Q: The target is a nucleotidyltransferase domain-containing protein from Desulfobotulus.

Target sequence: MEGDRAFGLPDGVLAKIIEAVFACEGVRELLLFGSRAKGNFRTGSDIDLALVGEGLTLKDLNRIRVRLDDLCLPYTIDLVDYGNIQDLRVKAHIDRKGIVLASRNEKKAVPFCQ

Starting antibody Fv, numbered sequentially along each chain: VH: EVKLLESGGGLVKPGGSLKLSCTASGISVNTLLMSWVRQIPEKRLEWVASIESVGNTFYPDSVAGRFTISRDNVRNILYLQMSSLRSEDTALYYCARNNIFNYWGQGTLVTVSS VL: DIVMTQAAFSNPVTLGTSASISCRSTKSLLDGQGNTVLYWYLQKPGQSPQLLIYQLSNRASGVPNRFSSSGSGTDFTLRISRVEAEDVGVYYCAQNLDDTYTFGGGTKLEIK

A model of the two together, with the target as the first chain:
Amino acid sequence: MEGDRAFGLPDGVLAKIIEAVFACEGVRELLLFGSRAKGNFRTGSDIDLALVGEGLTLKDLNRIRVRLDDLCLPYTIDLVDYGNIQDLRVKAHIDRKGIVLASRNEKKAVPFCQ
Amino acid sequence: EVKLLESGGGLVKPGGSLKLSCTASGISVNTLLMSWVRQIPEKRLEWVASIESVGNTFYPDSVAGRFTISRDNVRNILYLQMSSLRSEDTALYYCARNNIFNYWGQGTLVTVSS
Amino acid sequence: DIVMTQAAFSNPVTLGTSASISCRSTKSLLDGQGNTVLYWYLQKPGQSPQLLIYQLSNRASGVPNRFSSSGSGTDFTLRISRVEAEDVGVYYCAQNLDDTYTFGGGTKLEIK
């Protein structure tokens, strides 16, 4: 019974990931790239995620990584800040094949991202 | 919230030129793929240009050499410079975002007629 | 170029019943990574196009579960279960197999 999966992941997994990422107020968009965005994944393949946001710091990224690790999911989650990607081939891949998983709606009760 | 607003359309004679603008808010025009797609009135959609964040540009043969996509990252505006216009270029021109076109503007009408 | 072909009109449907819209490509849309790069867009009257389905079977954010898409190779179908009045419009299929895009001619969904 493997119906109702997005990108090879159970729906509950994506919802948990989105919630953990968007707990950081600086994140505007979350994108999937790599094998799961291309459709050539296997069960257990890495989840490659890119963050788009203004003013994201290394501390912000590390806090998101900790939240994702705390989900105890059976996947390796690789998280990058889109604006800081140095490999132009990766950036071009995200542009051409990356999939927006979620965007922040415009409502804001805006604590700092901590 | 992401908003895309096209402008610069109008009436132009064959052989003429126009420059279209797409003003973006809620996202940056230099993050992810940006594209122009046109719609012949009451008829088909046709992709006409894309620009990647890294600067690579892409066009179909129907407009290659006549249209140029560009952007102003400071003003957050996507452009389409059209030259050597023909009657078959008459269309409603949309800007669209991401490789899946998940955001569209409202369009700006270009009419090429004697 | 990959040509995408659609009939201009669907059979008119009764509200609450199912509708199917077909799309055919001149070349397989299966890429070298096993992804089928097929998209569906809806243009409601007086509106800009909106994304419904990407990469064959993934629903875009906010698209109801009654929309589904399937197919293989060169033949694709968008299915709408329990058609509602708001589903009226023109449905376009599209592809970007070689990072260029082509669209079908659109299929108008009509309610009896």

A: The structures are models, and every binding outcome is predicted from them rather than measured.

Q: What does heavy-chain L32I + light-chain Y54T do?

A: It is predicted to be strongly deleterious. In the parent, heavy-chain L32 rests against target L31 and Y82, and light-chain Y54 against target F7 and I99. The variant cannot be docked reliably. Earlier branching at 32 or the missing aromatic ring may spoil this hydrophobic fit.

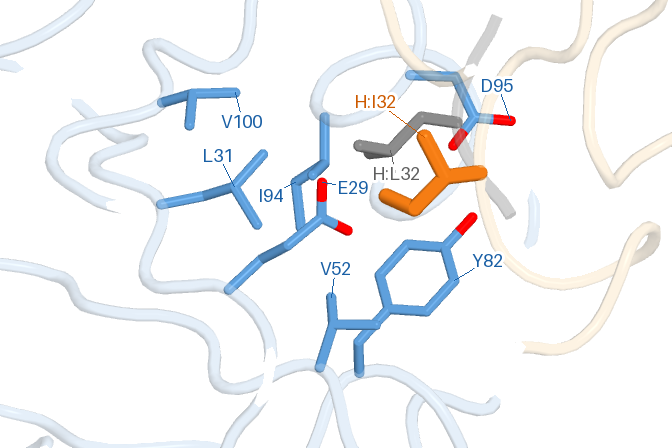
Heavy-chain L32I near target L31 and Y82, with the old side chain gray, the new one orange and target residues blue. Throughout, dashed lines are the polar contacts of just the one model drawn; only those that persist from model to model count as bonds in the text.

Q: And heavy-chain E52D + S53A?

A: Predicted binding is improved, and this becomes the parent. In CDR-H2, the shorter D52 keeps contact with target D95 but gives up the salt bridge to R96. A53 loses serine's side-chain hydrogen bonds to target Y82 and D95, keeps the backbone bond and meets K91. These contacts do not explain the gain.

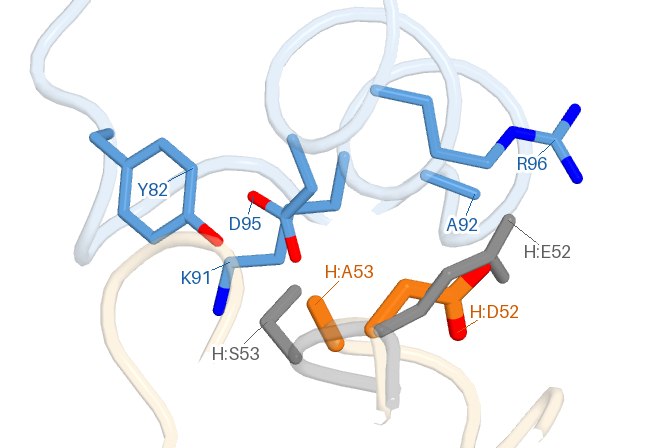
Heavy-chain E52D + S53A with target Y82, K91, D95 and R96.

Q: What about heavy-chain A53S + light-chain G34L?

A: This is expected to help, and both mutations carry forward. Serine restores the hydrogen bonds to target Y82 and D95. In CDR-L1, where glycine had no stable contact, L34 lies against target G39 and F41 and forms a backbone hydrogen bond with G39. Light-chain D31 also pairs with target K97. Either mutation could be responsible.

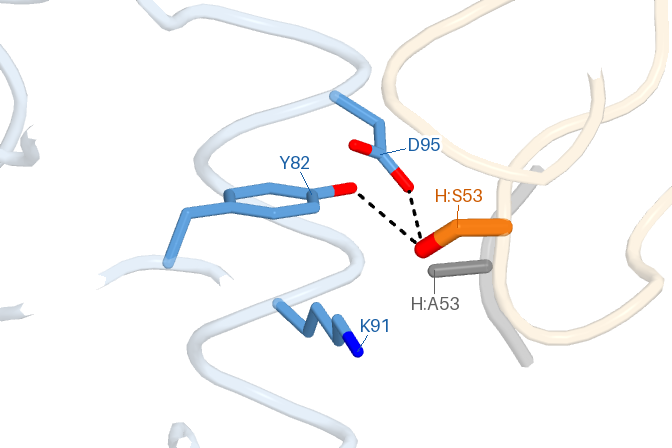
Heavy-chain A53S with target Y82, K91 and D95.

Q: How does heavy-chain G26Y + V54W + F58I fare?

A: There is a large predicted loss. Y26 leans on target R28 but lacks glycine's backbone hydrogen bond to it. W54 keeps valine's contact with target L88, trading K91 for R89 and A92, and position 58 loses its faint contact with R96. Light-chain L34 also leaves target F41, so the added bulk may shift the whole antibody.

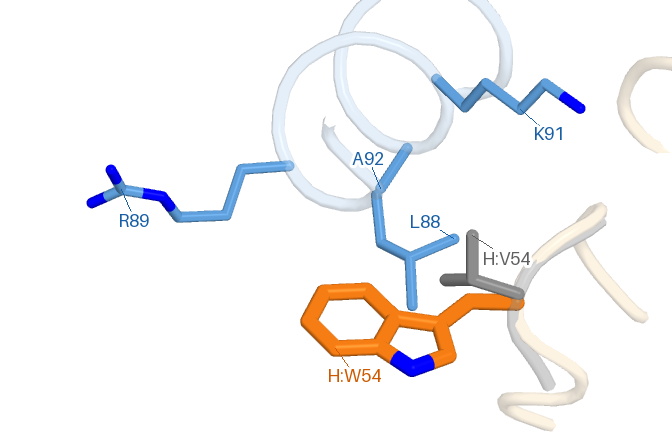
Heavy-chain V54W with target L88, R89, K91 and A92.

Q: What happens with heavy-chain D52A + light-chain N35L?

A: It is predicted to be very damaging. Alanine removes a negative charge beside target D95, but also most of the contact. In CDR-L1, N35 hydrogen-bonded to the backbone of target A37 and touched K38, whereas leucine only grazes A37. Its side chain cannot hydrogen-bond, which plausibly contributes.

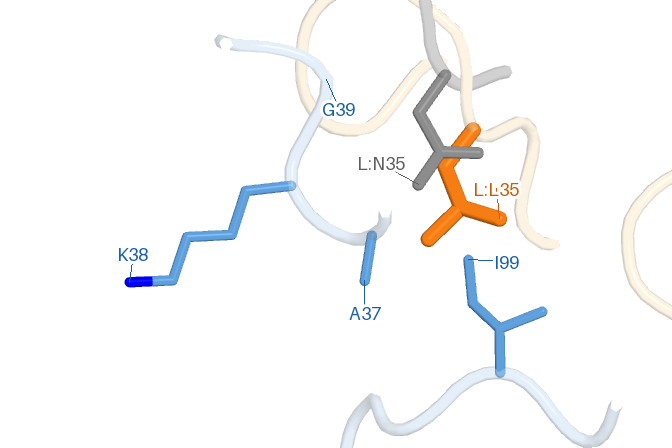
Light-chain N35L with target A37, K38 and G39.

Q: And heavy-chain I27G + light-chain G32A?

A: Predicted binding is reduced. Heavy-chain 27 merely brushes the target, at R28 before and E54 after, and light-chain 32 loses glancing contacts with target K38 and G39. However, light-chain L34 loses its hold on target G39's backbone and F41, suggesting an indirect effect through loop shape.

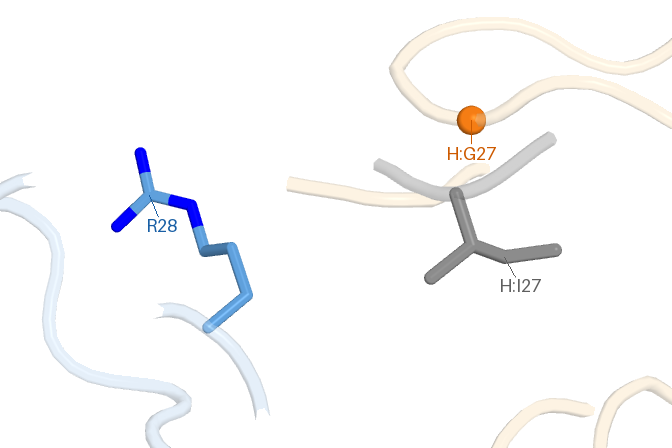
Heavy-chain I27G with target R28.

Q: What comes of heavy-chain L32G + N99S?

A: The pair is expected to hurt badly, and no reliable complex emerges. Glycine removes the CDR-H1 side chain that lay against target L31 and Y82. In CDR-H3, N99 hydrogen-bonded to the backbone of target D95 and G98, which serine may be too short to reach.

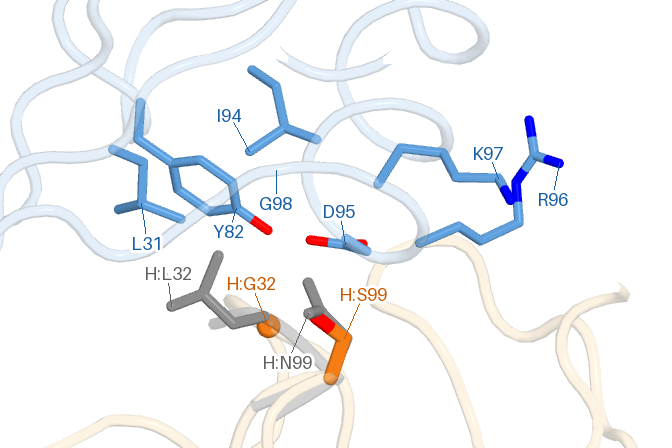
Heavy-chain L32G + N99S laid onto the parent's pose, with target L31, Y82, D95 and G98.

Q: How about heavy-chain T31L + S53L + R97K?

A: Predicted binding is sharply reduced, and the placement becomes uncertain. In the parent, T31 fits against target V52 and Y82, S53 bonds to Y82 and D95, and R97 forms a salt bridge with E29. The leucines may crowd Y82, while lysine keeps the charge but offers less reach and fewer hydrogen bonds.

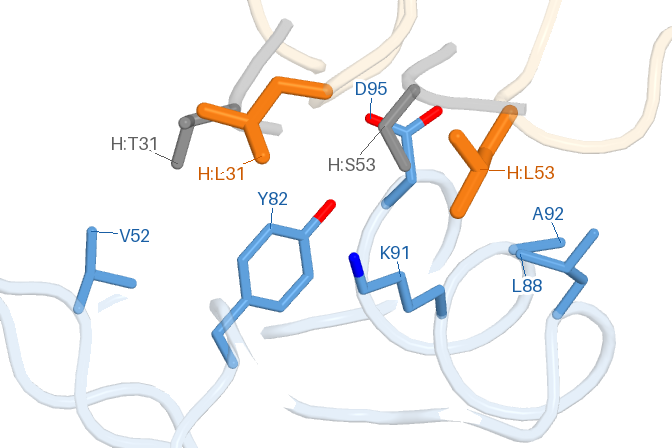
Heavy-chain T31L + S53L with target V52, Y82 and D95.

Q: What does heavy-chain N56V + light-chain L34N do?

A: It gives a predicted loss. Heavy-chain 56 gives up only a marginal contact with target A92. Light-chain N34, like the earlier glycine, makes none of leucine's contacts with target G39 and F41, and the light-chain D31 salt bridge to target K97 goes too. This patch seems to prefer a hydrophobic side chain.

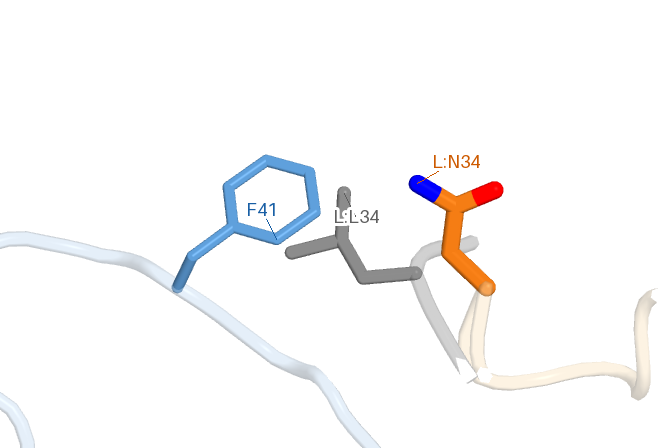
Light-chain L34N with target F41, the parent laid onto the variant's pose.

Q: And light-chain D31E + N58F?

A: These are predicted to be beneficial, giving a new parent. The longer E31 keeps the salt bridge to target K97. In CDR-L2, F58 settles against target A6 and F7, which asparagine hardly reached. Covering that nonpolar surface may outweigh the loss of light-chain L34's backbone bond, though neither mutation is tested alone.

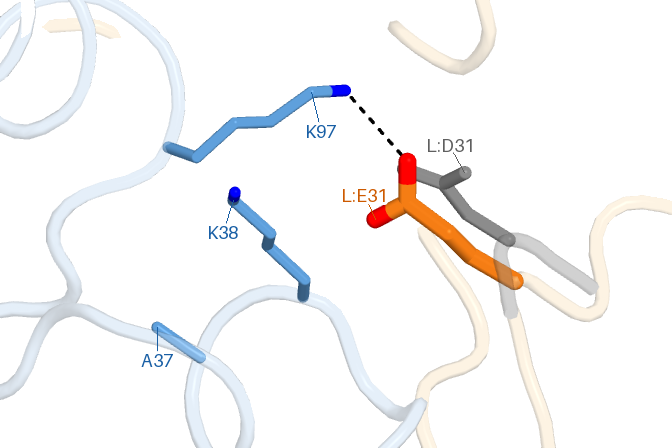
Light-chain D31E with target A37, K38 and K97.

Q: What about heavy-chain F58H + light-chain D99L?

A: The combination is predicted to be neutral, so the parent stays. Heavy-chain H58 loses phenylalanine's contact with target R96. In CDR-L3, L99 still lies along R96 but cannot form aspartate's salt bridge. Such charge pairs can be worth little when exposed to water, which may apply here.

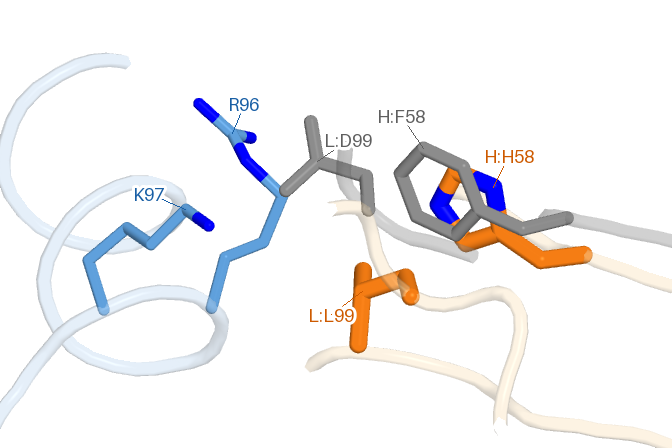
Heavy-chain F58H + light-chain D99L with target R96 and K97.

Q: How does heavy-chain I100D + light-chain Q33G + light-chain N96D fare?

A: There is a predicted gain, and all three carry forward. Heavy-chain 100 loses a slight contact with target V100, and light-chain D96 only skims target K97. Light-chain 33 gives up its backbone bond to target G39, and neighboring L34 takes it over. Glycine may let the loop settle, and aspartate may suit the nearby positive charge, but the contacts leave the cause open.

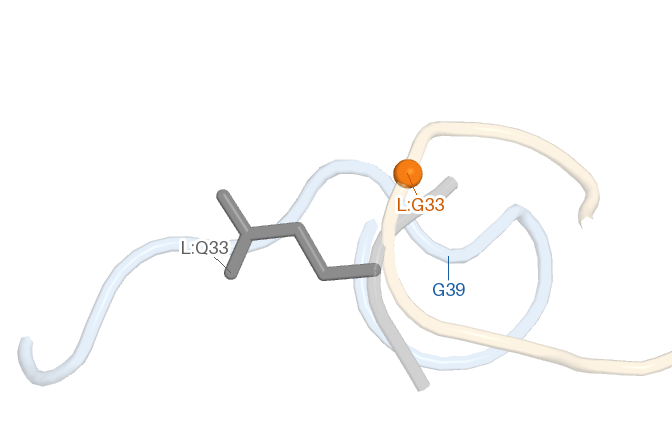
Light-chain Q33G with target G39.

Q: What happens with heavy-chain S53I + Y103R?

A: It is predicted to be highly damaging, with no dependable docking. Y103 had no lasting target contact in the parent, while S53 bonded to target Y82 and D95. Alanine is compatible with a predicted gain at 53, but leucine and isoleucine both accompany large losses, so space there is probably tight.

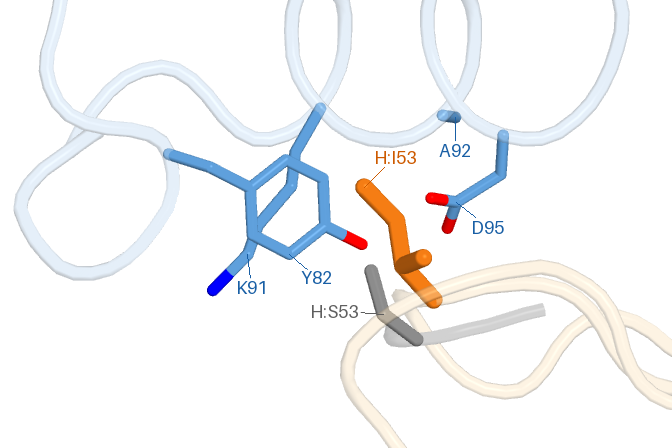
Heavy-chain S53I laid onto the parent's pose, with target Y82, K91, A92 and D95.

Q: And heavy-chain T31M + N99Y?

A: Predicted binding is greatly reduced. M31 keeps target Y82 but loses V52. N99 bonded to the backbone of target D95, R96 and G98; tyrosine keeps only the G98 bond and lies against G98 and I99. Asparagine's compact amide appears to match this end of the helix better than either serine or tyrosine.

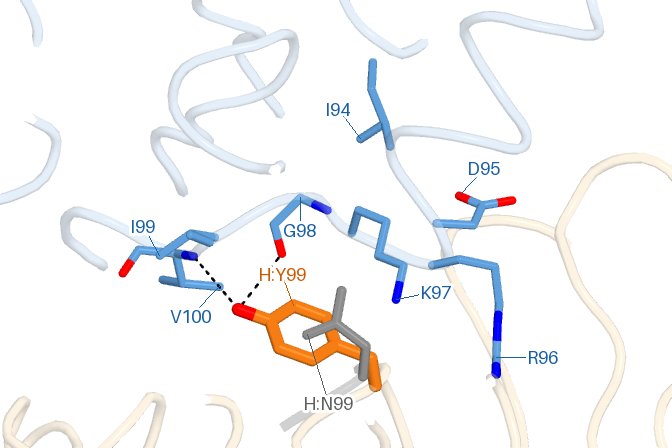
Heavy-chain N99Y with target D95, R96, G98 and I99.

Q: What does heavy-chain D52Y + light-chain Y54R do?

A: It is strongly deleterious in the predictions. Heavy-chain Y52 keeps target D95, adds A92 and hydrogen-bonds to R96, while light-chain R54, in the framework, still touches target I99. Yet heavy-chain G26 and N99 lose bonds to target R28 and D95, and heavy-chain F58 leaves R96. The new local contacts may come at the expense of the wider fit.

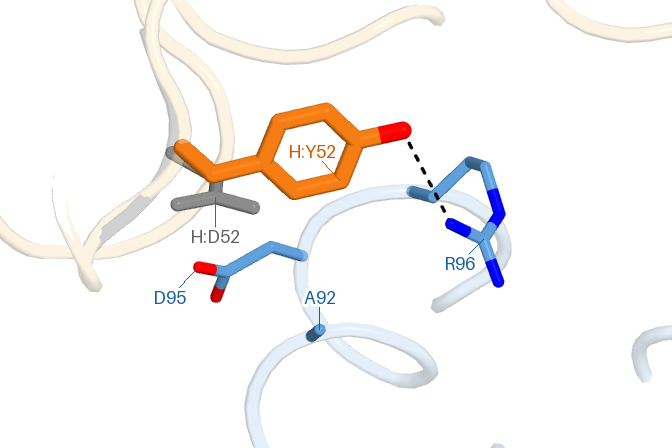
Heavy-chain D52Y with target A92, D95 and R96.

Q: Which design comes out best?

A: The one carrying heavy-chain E52D + I100D and light-chain D31E + Q33G + G34L + N58F + N96D. Its modeled interface is confident, and its predicted binding is far better than the start's.

Final sequence: VH: EVKLLESGGGLVKPGGSLKLSCTASGISVNTLLMSWVRQIPEKRLEWVASIDSVGNTFYPDSVAGRFTISRDNVRNILYLQMSSLRSEDTALYYCARNNDFNYWGQGTLVTVSS VL: DIVMTQAAFSNPVTLGTSASISCRSTKSLLEGGLNTVLYWYLQKPGQSPQLLIYQLSFRASGVPNRFSSSGSGTDFTLRISRVEAEDVGVYYCAQDLDDTYTFGGGTKLEIK

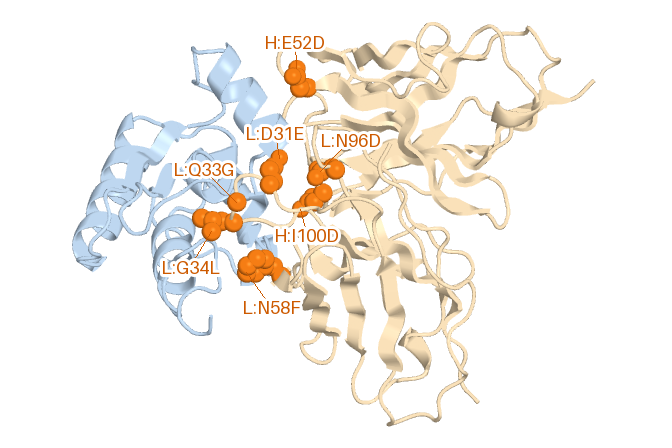
The final complex, with the target pale blue, the antibody pale orange and side chains that differ from the start as orange spheres.

Q: What does this target want from a binder?

A: Since the mutations come in groups, preferences at single positions are inferences. On the heavy chain, the predictions favor a close fit around target Y82 and D95: compact T31, hydrophobic L32, short D52, a small residue such as serine at 53, and the N99 amide bonding to the target backbone. G26, V54 and R97 support this at target R28, L88 and E29.

On the light chain, they favor hydrophobic L34 against target F41, aromatic F58 against A6 and F7, and Y54 against I99. Polar N35 suits the backbone at target A37, and an acidic residue at 31 pairs with K97, while the salt bridge to R96 looks dispensable.

They disfavor bulkier side chains at heavy-chain 31, 52–54 and 99, replacing heavy-chain L32 or light-chain Y54, and changes that pull CDR-L1 away from target G39 and F41.